Researcher: The target is a G5 domain-containing protein from Micromonosporaceae.

Target sequence: MLLALLWEPTPTPSPSPTPTPAQPVVEVKIVTETVTIPFERIVREDPSMAEGTRVTSVKGKTGKKTTVFEIALTDGKQTGKRLIFEAVTSAPVAEQVVIGTGRSTGCDPNYAGACVPIAFDVDCLGGRGNGPAYVQGPVVVIGWDIYGLDGDDDGIGCE

Starting binder: QINFEFTFNLEKIDREMFEKIFEELKEEFGEEDGKKIAKAVLAVFMRRYPGEASSETFREYKEKFEKFLEENL

Predicted complex (target, then binder):
Amino acid sequence: MLLALLWEPTPTPSPSPTPTPAQPVVEVKIVTETVTIPFERIVREDPSMAEGTRVTSVKGKTGKKTTVFEIALTDGKQTGKRLIFEAVTSAPVAEQVVIGTGRSTGCDPNYAGACVPIAFDVDCLGGRGNGPAYVQGPVVVIGWDIYGLDGDDDGIGCE
Amino acid sequence: QINFEFTFNLEKIDREMFEKIFEELKEEFGEEDGKKIAKAVLAVFMRRYPGEASSETFREYKEKFEKFLEENL
Repeated sequence: MLLALLWEPTPTPSPSPTPTPAQPVVEVKIVTETVTIPFERIVREDPSMAEGTRVTSVKGKTGKKTTVFEIALTDGKQTGKRLIFEAVTSAPVAEQVVIGTGRSTGCDPNYAGACVPIAFDVDCLGGRGNGPAYVQGPVVVIGWDIYGLDGDDDGIGCE
Repeated sequence: QINFEFTFNLEKIDREMFEKIFEELKEEFGEEDGKKIAKAVLAVFMRRYPGEASSETFREYKEKFEKFLEENL
């Protein structure tokens, strides 16, 4: 009878494939970090420069410190961190400022930046004046412009 | 502060990857400091290389690349 064939033994199902164990993904990340190192200011005095003068003789520069880490990753998770390099990779350069301390009894106290002589009249060196005294600018007016060296009233004469 | 980073798979370390990392380090940090950092990174690769350290091919590659770094960095 054809109905007897419908109940034939079900084929033994093939065994499900054994899942292959997942292999962890191991990666390394190299991370660099930099930190700015501030520069120092060094102030020194110079008696060959007139009192009241100030010059920045060396411009300051910030430095950098570089740190490098090895970061181990397993399946995207951090599993380790190790310092592999650390150094100052750009040395800071100190700013140097020179302050004049020279005692010049012949400098007019109304001016700084250069020694303006004490005279009947003072003119800019290389200008149109006929003296009797001269000064090479620039000069800073710190009191009164008694010789008229700052013609445009911006605080700086003989420019 | 600028963070500069690379991520790499240990099973895919090759010369082209080293050269790219070196050029990027040189560009970012300059030749002298880039060389020092590249040597530190190379030491990481050599320590973590998953192949046999005694493999003749790997040893020759390591020695040649280290010599290249010393002579050209």

Modeller: All structures and outcomes here are a model's predictions, plausible but untested by experiment.

Researcher: Glu28, in the binder's first helix, makes no lasting contact with the target. Does the E28Q variant outperform the starting design at binding?

Modeller: No, they are predicted to perform alike. Gln28 also stays clear of the target, so losing the charge probably matters little. The starting design is kept.

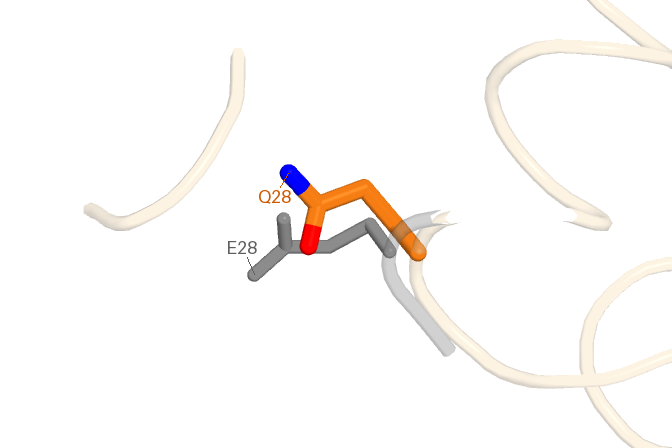
E28Q, with the old side chain gray and the new one orange; target residues, blue in close-ups, are too distant to appear here. Only one of the repeated predictions is pictured each time, with dashes for its possible hydrogen bonds; the description keeps to bonds found in a majority of the models.

Researcher: On the binder's strand, Gln1 grazes target Glu33 to Val35, Thr7 touches target Glu27, and Phe8 lies against target Val28 and Ile30. Tell me whether Q1Y/T7W/F8N affects binding.

Modeller: It seems to: predicted binding weakens greatly, and the binder can no longer be placed reliably. Polar asparagine may be a poor cover for the hydrophobic patch under Phe8, but any of the three substitutions could contribute.

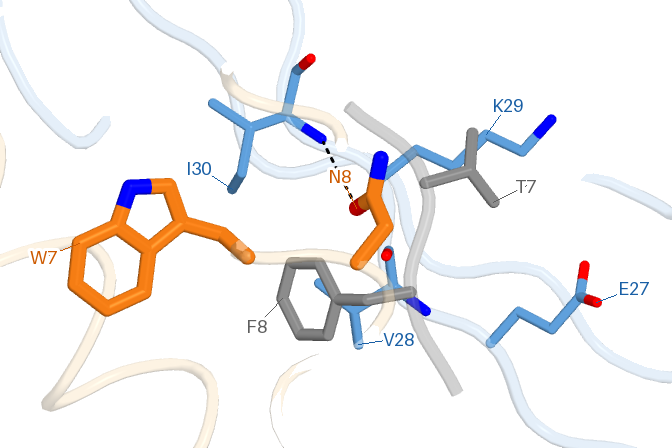
F8N and T7W, with target Glu27, Val28, Lys29 and Ile30.

Researcher: Binder Glu5 touches target Val31 and forms a salt bridge with target Lys29. Could E5D weaken the interaction?

Modeller: Unlikely; it is expected to stay similar. The shorter aspartate keeps the charge and both contacts, which probably suffices. Binder Gln1 adds a backbone hydrogen bond to target Thr34 without evident benefit, and Glu5 stays.

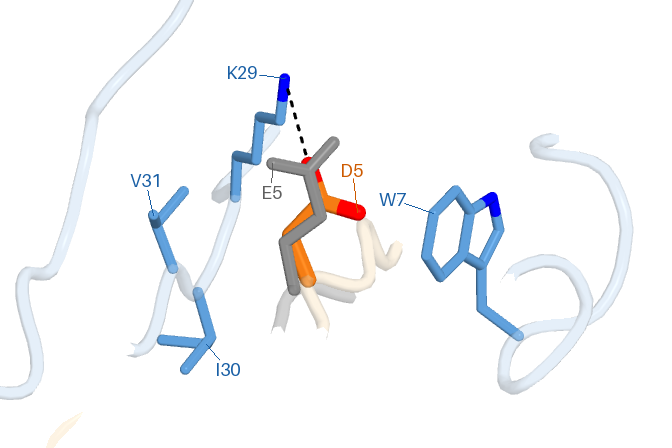
E5D, with target Lys29, Ile30 and Val31.

Researcher: In the binder's second helix, Ala40 and Val44 meet target Ile84, while Val44 and Arg48 meet target Glu70, the arginine through a salt bridge. Is the A40G/V44I/R48K variant expected to keep, gain or lose binding?

Modeller: It is expected to lose a great deal, with no dependable bound arrangement. Glycine may loosen the helix, isoleucine may crowd the interface and lysine has less reach than arginine, but their effects cannot be separated.

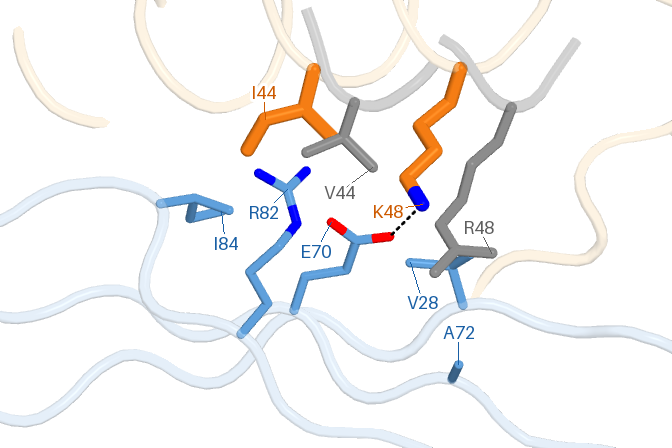
V44I and R48K, with target Val28, Glu70, Ala72, Arg82 and Ile84.

Researcher: Asn9, at the end of the binder's strand, only brushes target Val25, Val26 and Glu27. Does the N9R variant outperform the starting design?

Modeller: Yes, it is predicted to bind better and becomes the best design so far. Arg9 rests against target Glu27, where its length and positive charge may help, although no salt bridge appears. Binder Gln1 also bonds to the backbone of target Thr34, as it does with E5D to no advantage.

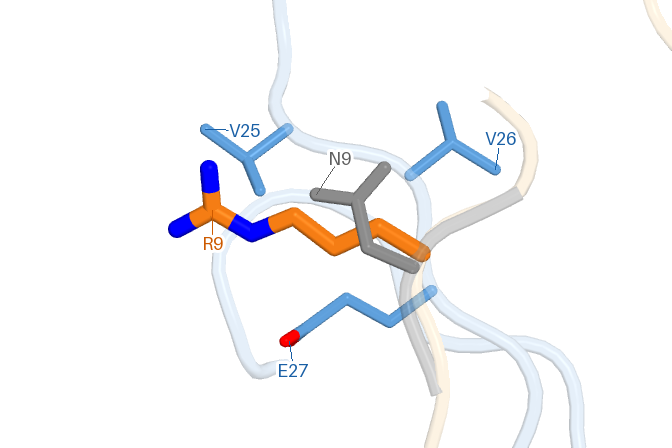
N9R, with target Val25, Val26 and Glu27.

Researcher: Binder Phe4 touches target Thr32 and hydrogen-bonds to it through the backbone. Phe29, in the binder's first helix, lies against target Thr32 and Thr66. Tell me whether F4H/F29Y affects binding.

Modeller: It seems to: modelled binding weakens relative to the best design so far. His4 keeps the old contacts, and Tyr29 even adds a hydrogen bond to target Thr32, so the contacts don't explain the loss. Partly burying more polar rings may cost more than that bond returns.

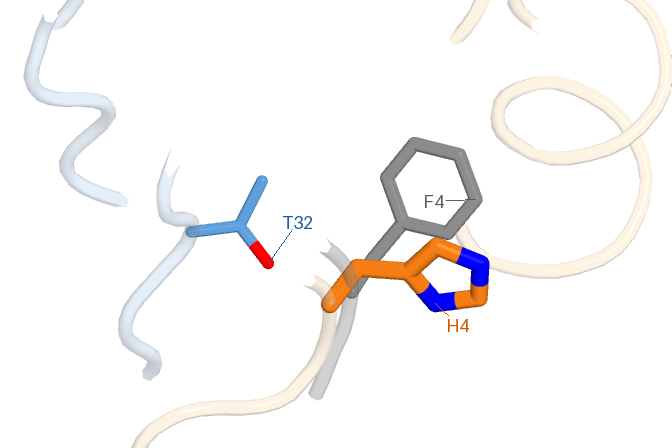
F4H, with target Thr32.

Researcher: Binder Ile2 touches target Val31 and Glu33, Phe29 covers those two threonines, and Phe45, in the second helix, has no persistent target contact. Could I2V/F29E/F45L weaken the interaction?

Modeller: Yes, it is predicted to weaken it severely, leaving the binder's placement uncertain. Glutamate puts a charge where a nonpolar ring sat, and losing Phe45 might disturb the binder's own fold. Neither explanation is isolated.

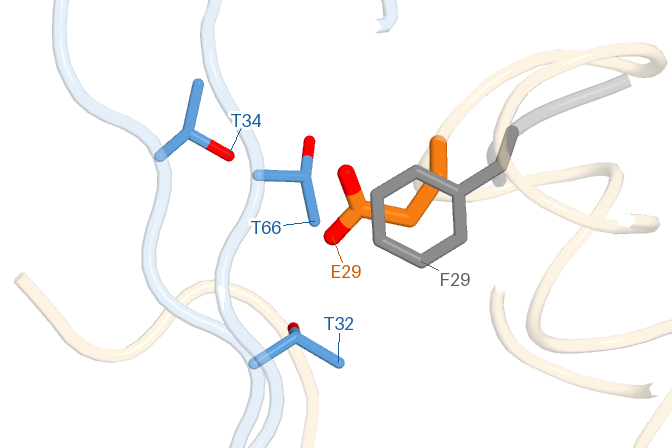
F29E overlaid on the earlier design's pose, with target Thr32, Thr34 and Thr66.

Researcher: Binder Arg9 meets target Glu27, Phe29 meets target Thr32 and Thr66, and the binder's loop residue Glu52 has no regular target partner. Should R9N/F29E/E52Y keep, gain or lose binding?

Modeller: It is expected to lose heavily, again with no trustworthy pose. F29E is shared with the previous variant, which makes it a suspect, but this one also undoes N9R and alters the loop.

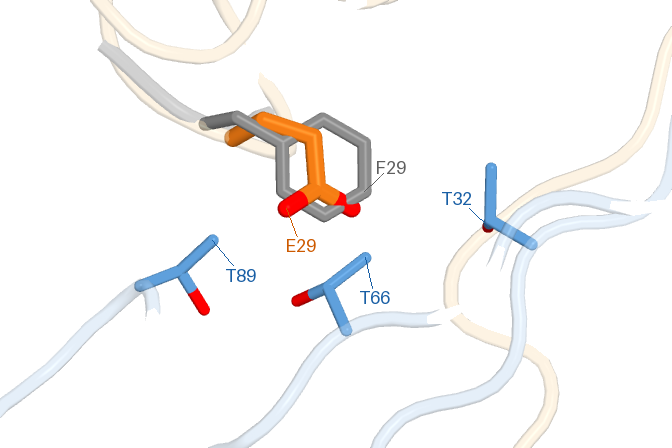
F29E overlaid on the earlier design's pose, with target Thr32, Thr66 and Thr89.

Researcher: Neither Glu28 nor Glu52 of the binder consistently touches the target. Does E28Q/E52Y outperform the best design so far?

Modeller: No, it is predicted to underperform by a wide margin. Neither new residue engages the target, though binder Arg9 gains target Val25 and binder Arg48 loses target Val28. These small shifts hardly explain the drop. Since E28Q alone is neutral in the starting design, E52Y or the combination is the likelier cause.

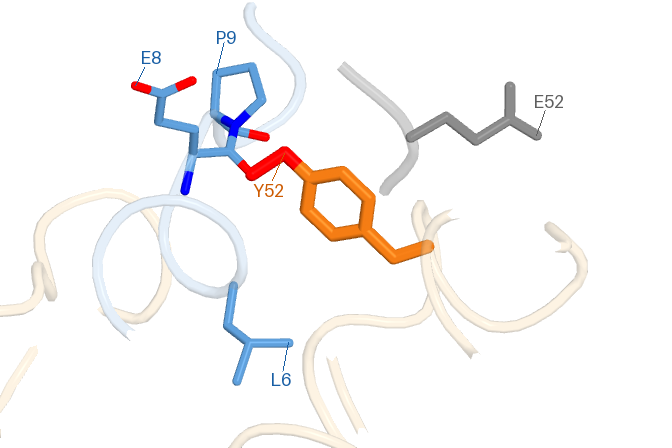
E52Y, with target Leu6, Glu8 and Pro9.

Researcher: Binder Phe6 pairs backbones with target Ile30 and leans on it, while Asp33, in the binder's second helix, touches target Thr89. Tell me whether F6I/D33N affects binding.

Modeller: It seems to: predicted binding improves, and both substitutions join N9R in the best design so far. Ile6 preserves the old contacts, Asn33 adds a hydrogen bond to the backbone of target Thr89, and binder Arg9 reaches target Val25. Asparagine's side chain can donate a hydrogen bond where aspartate's cannot, which may help, but Ile6 could also contribute.

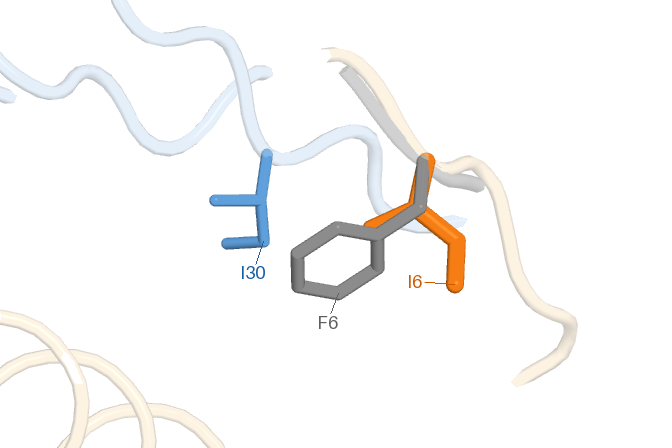
F6I, with target Ile30.

Researcher: Binder Phe29 sits on target Thr32 and Thr66, and binder Arg48 touches target Val28 while salt-bridging target Glu70. Could F29Y/R48E weaken the interaction?

Modeller: Yes, a large loss is predicted. Glu48 puts a negative charge beside target Glu70, plausibly turning attraction into repulsion. New hydrogen bonds from binder Tyr29 and Asn3 to target Thr32 and Thr34, respectively, don't compensate, and Tyr29 may carry its own cost.

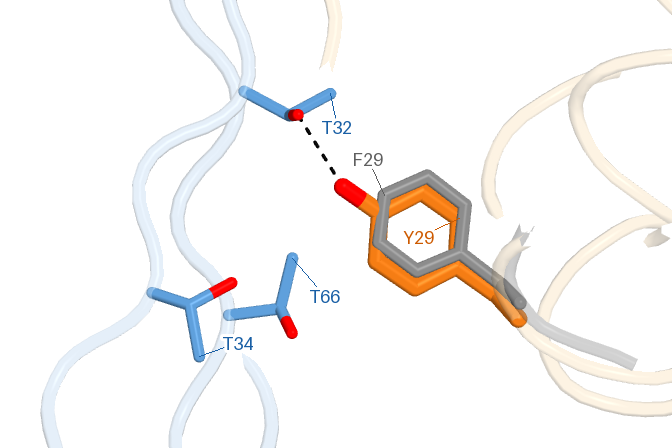
F29Y, with target Thr32, Thr34 and Thr66.

Researcher: Binder Phe8 covers target Val28 and Ile30, and binder Val44 contacts target Glu70 and Ile84. Is F8L/V44N expected to keep, gain or lose binding?

Modeller: It is expected to lose much of it. The binder shifts, and Leu8 keeps its backbone bond to target Val28 but loses the packing against both residues. Binder Ile6 also slips off target Ile30. Although Asn44 hydrogen-bonds to target Glu70, the two substitutions together probably give up too much hydrophobic contact.

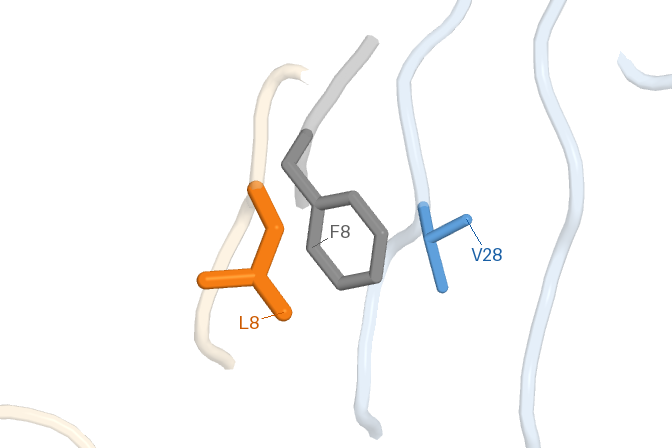
F8L, with target Val28.

Researcher: Binder Asn3 hydrogen-bonds to target Thr32 and Thr34, and binder Arg48 pairs its charge with target Glu70. Does N3D/R48Y outperform the best design so far?

Modeller: No, it is predicted to underperform. Asp3 keeps the same contacts, while Tyr48 still touches target Val28 and Glu70 but trades the salt bridge for a hydrogen bond. Lost charge attraction is a reasonable guess, though the new charge on Asp3 may matter too.

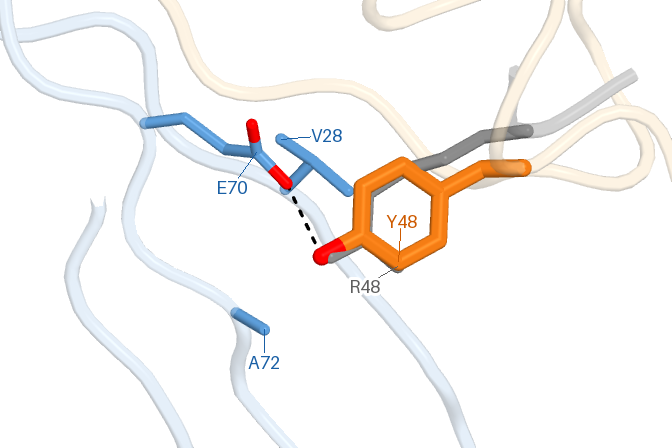
R48Y, with target Val28, Glu70 and Ala72.

Researcher: Along the binder's strand, Ile2, Phe4 and Ile6 touch target Val31, Thr32 and Ile30, respectively. Tell me whether I2V/F4A/I6W affects binding.

Modeller: It seems to: computed binding improves, and all three are carried into the best design so far. Val2 touches target Val31 and Glu33. Ala4 keeps its backbone bonds but gives up packing against target Thr32, which Trp6 now spans along with Ile30. The small alanine may make room for the large tryptophan, though no variant tests them separately.

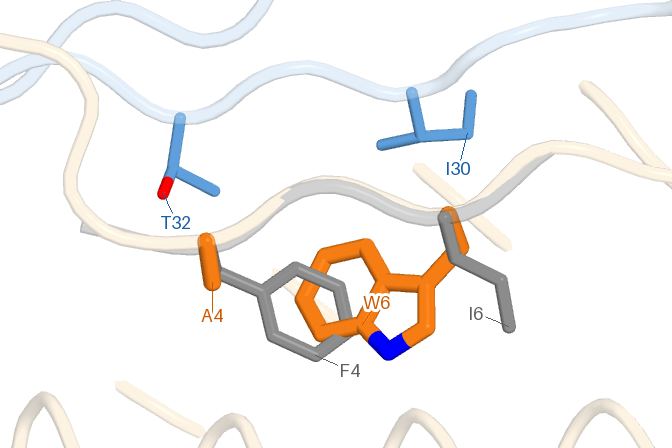
I6W and F4A, with target Ile30 and Thr32.

Researcher: Binder Gln1 pairs backbones with target Thr34, and binder Ala40 sits against target Ile84. Could Q1Y/A40L weaken the interaction?

Modeller: Yes, it is predicted to weaken it sharply. Tyr1 keeps the backbone bond and Leu40 adds target Phe85, but binder Asn3, Val44 and Arg47 lose their packing against target Thr34, Ile30 and Arg82, respectively. Leucine might nudge the helix out of place, although Tyr1 cannot be ruled out.

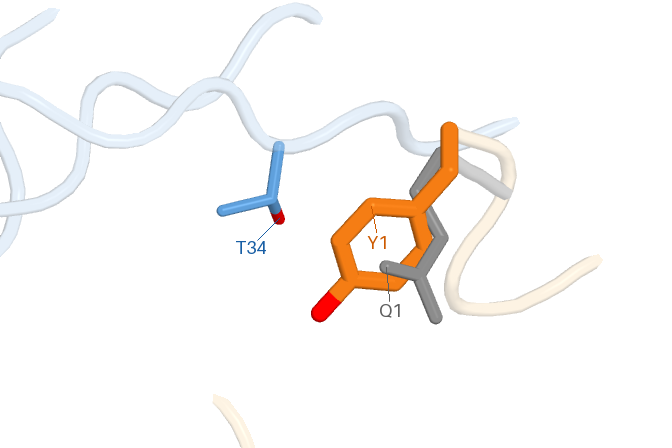
Q1Y, with target Thr34.

Researcher: With binder Ala40 still against target Ile84, is A40Q alone expected to keep, gain or lose binding?

Modeller: It is expected to keep it. Gln40 touches target Ile84 and Phe85, while binder Lys36 loses Phe85, perhaps an even trade. A longer side chain can evidently fit, so size alone is unlikely to explain the previous variant. Ala40 is retained.

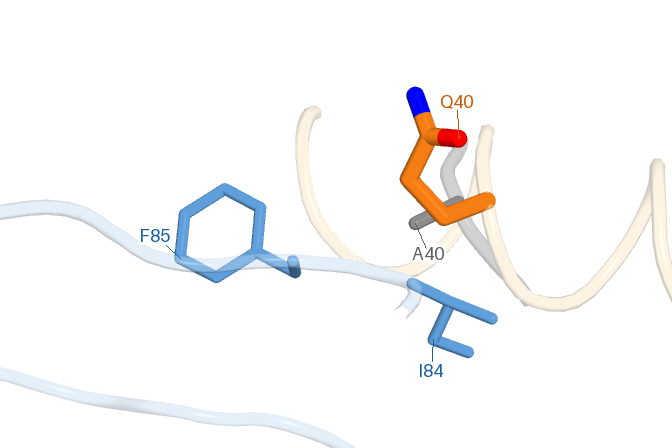
A40Q, with target Ile84 and Phe85.

Researcher: Binder Val2 touches target Val31 and Glu33, Ala4 bonds to target Thr32, and Leu25, in the binder's first helix, just skims that threonine. Does V2F/A4V/L25F outperform the best design so far?

Modeller: No, its predicted binding is far weaker. Val4 keeps its bonds, and Phe25 makes no lasting target contact. Phe2 loses valine's packing and takes over binder Gln1's backbone bond to target Thr34, while binder Asn3 loses bonds to the target backbone. The combined bulk seems to disturb the strand pairing.

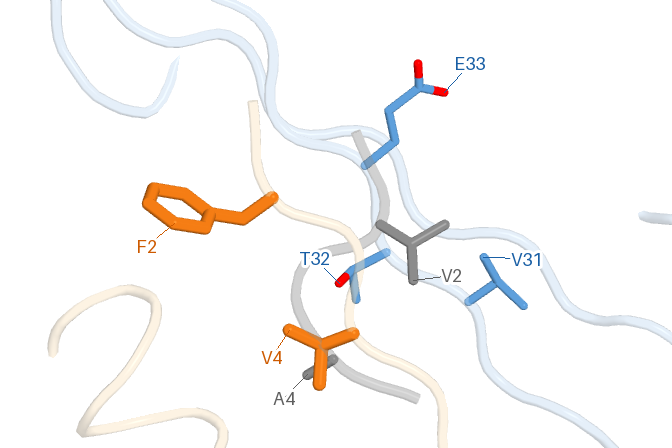
A4V and V2F, with target Val31, Thr32 and Glu33.

Researcher: Binder Arg9 lies against target Val25 and Glu27. Tell me whether R9G affects binding.

Modeller: It doesn't appear to in the prediction, so Arg9 stays. Gly9 only grazes target Val26 and Glu27, and binder Leu10 loses target Val28. The contacts don't explain this tolerance, which suggests the earlier N9R gain may owe as much to removing asparagine as to adding arginine.

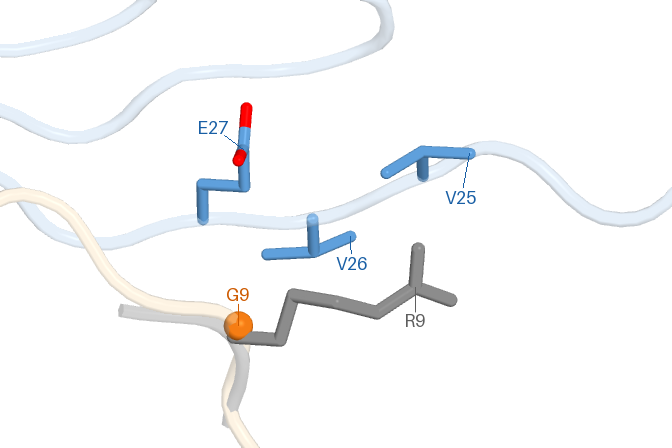
R9G, with target Val25, Val26 and Glu27.

Researcher: Which design is best overall?

Modeller: The one carrying I2V/F4A/F6W/N9R/D33N. Its interface is modelled with confidence, and it is predicted to bind far better than the starting design.

Final binder: QVNAEWTFRLEKIDREMFEKIFEELKEEFGEENGKKIAKAVLAVFMRRYPGEASSETFREYKEKFEKFLEENL

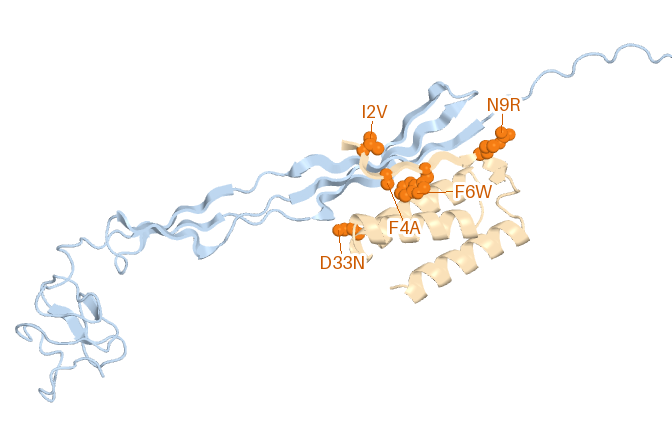
The final complex, with the target pale blue, the binder pale orange and the side chains that differ from the start as orange spheres.

Researcher: What does this target want from a binder?

Modeller: The predictions favor a strand whose backbone pairs with target Val28, Ile30, Thr32 and Thr34. On that strand, they favor aromatic Trp6 and Phe8 over the target surface from Val28 to Thr32, combined with small side chains at binder positions 2 and 4. Binder position 5 accepts either acidic residue, and position 9 accepts arginine or glycine.

In the binder's helices, they favor nonpolar Phe29 against target Thr32 and Thr66, an amide at position 33 for the backbone of target Thr89, alanine or glutamine at 40 and valine at 44 against target Ile84, and Arg47 and Arg48 beside target Glu70.

They discourage crowding the start of the strand, shrinking Phe8, making positions 29 or 44 more polar, putting tyrosine at 52, and replacing Arg48, especially with an acid. These warnings all come from variants with several substitutions, so the part each one plays remains an inference.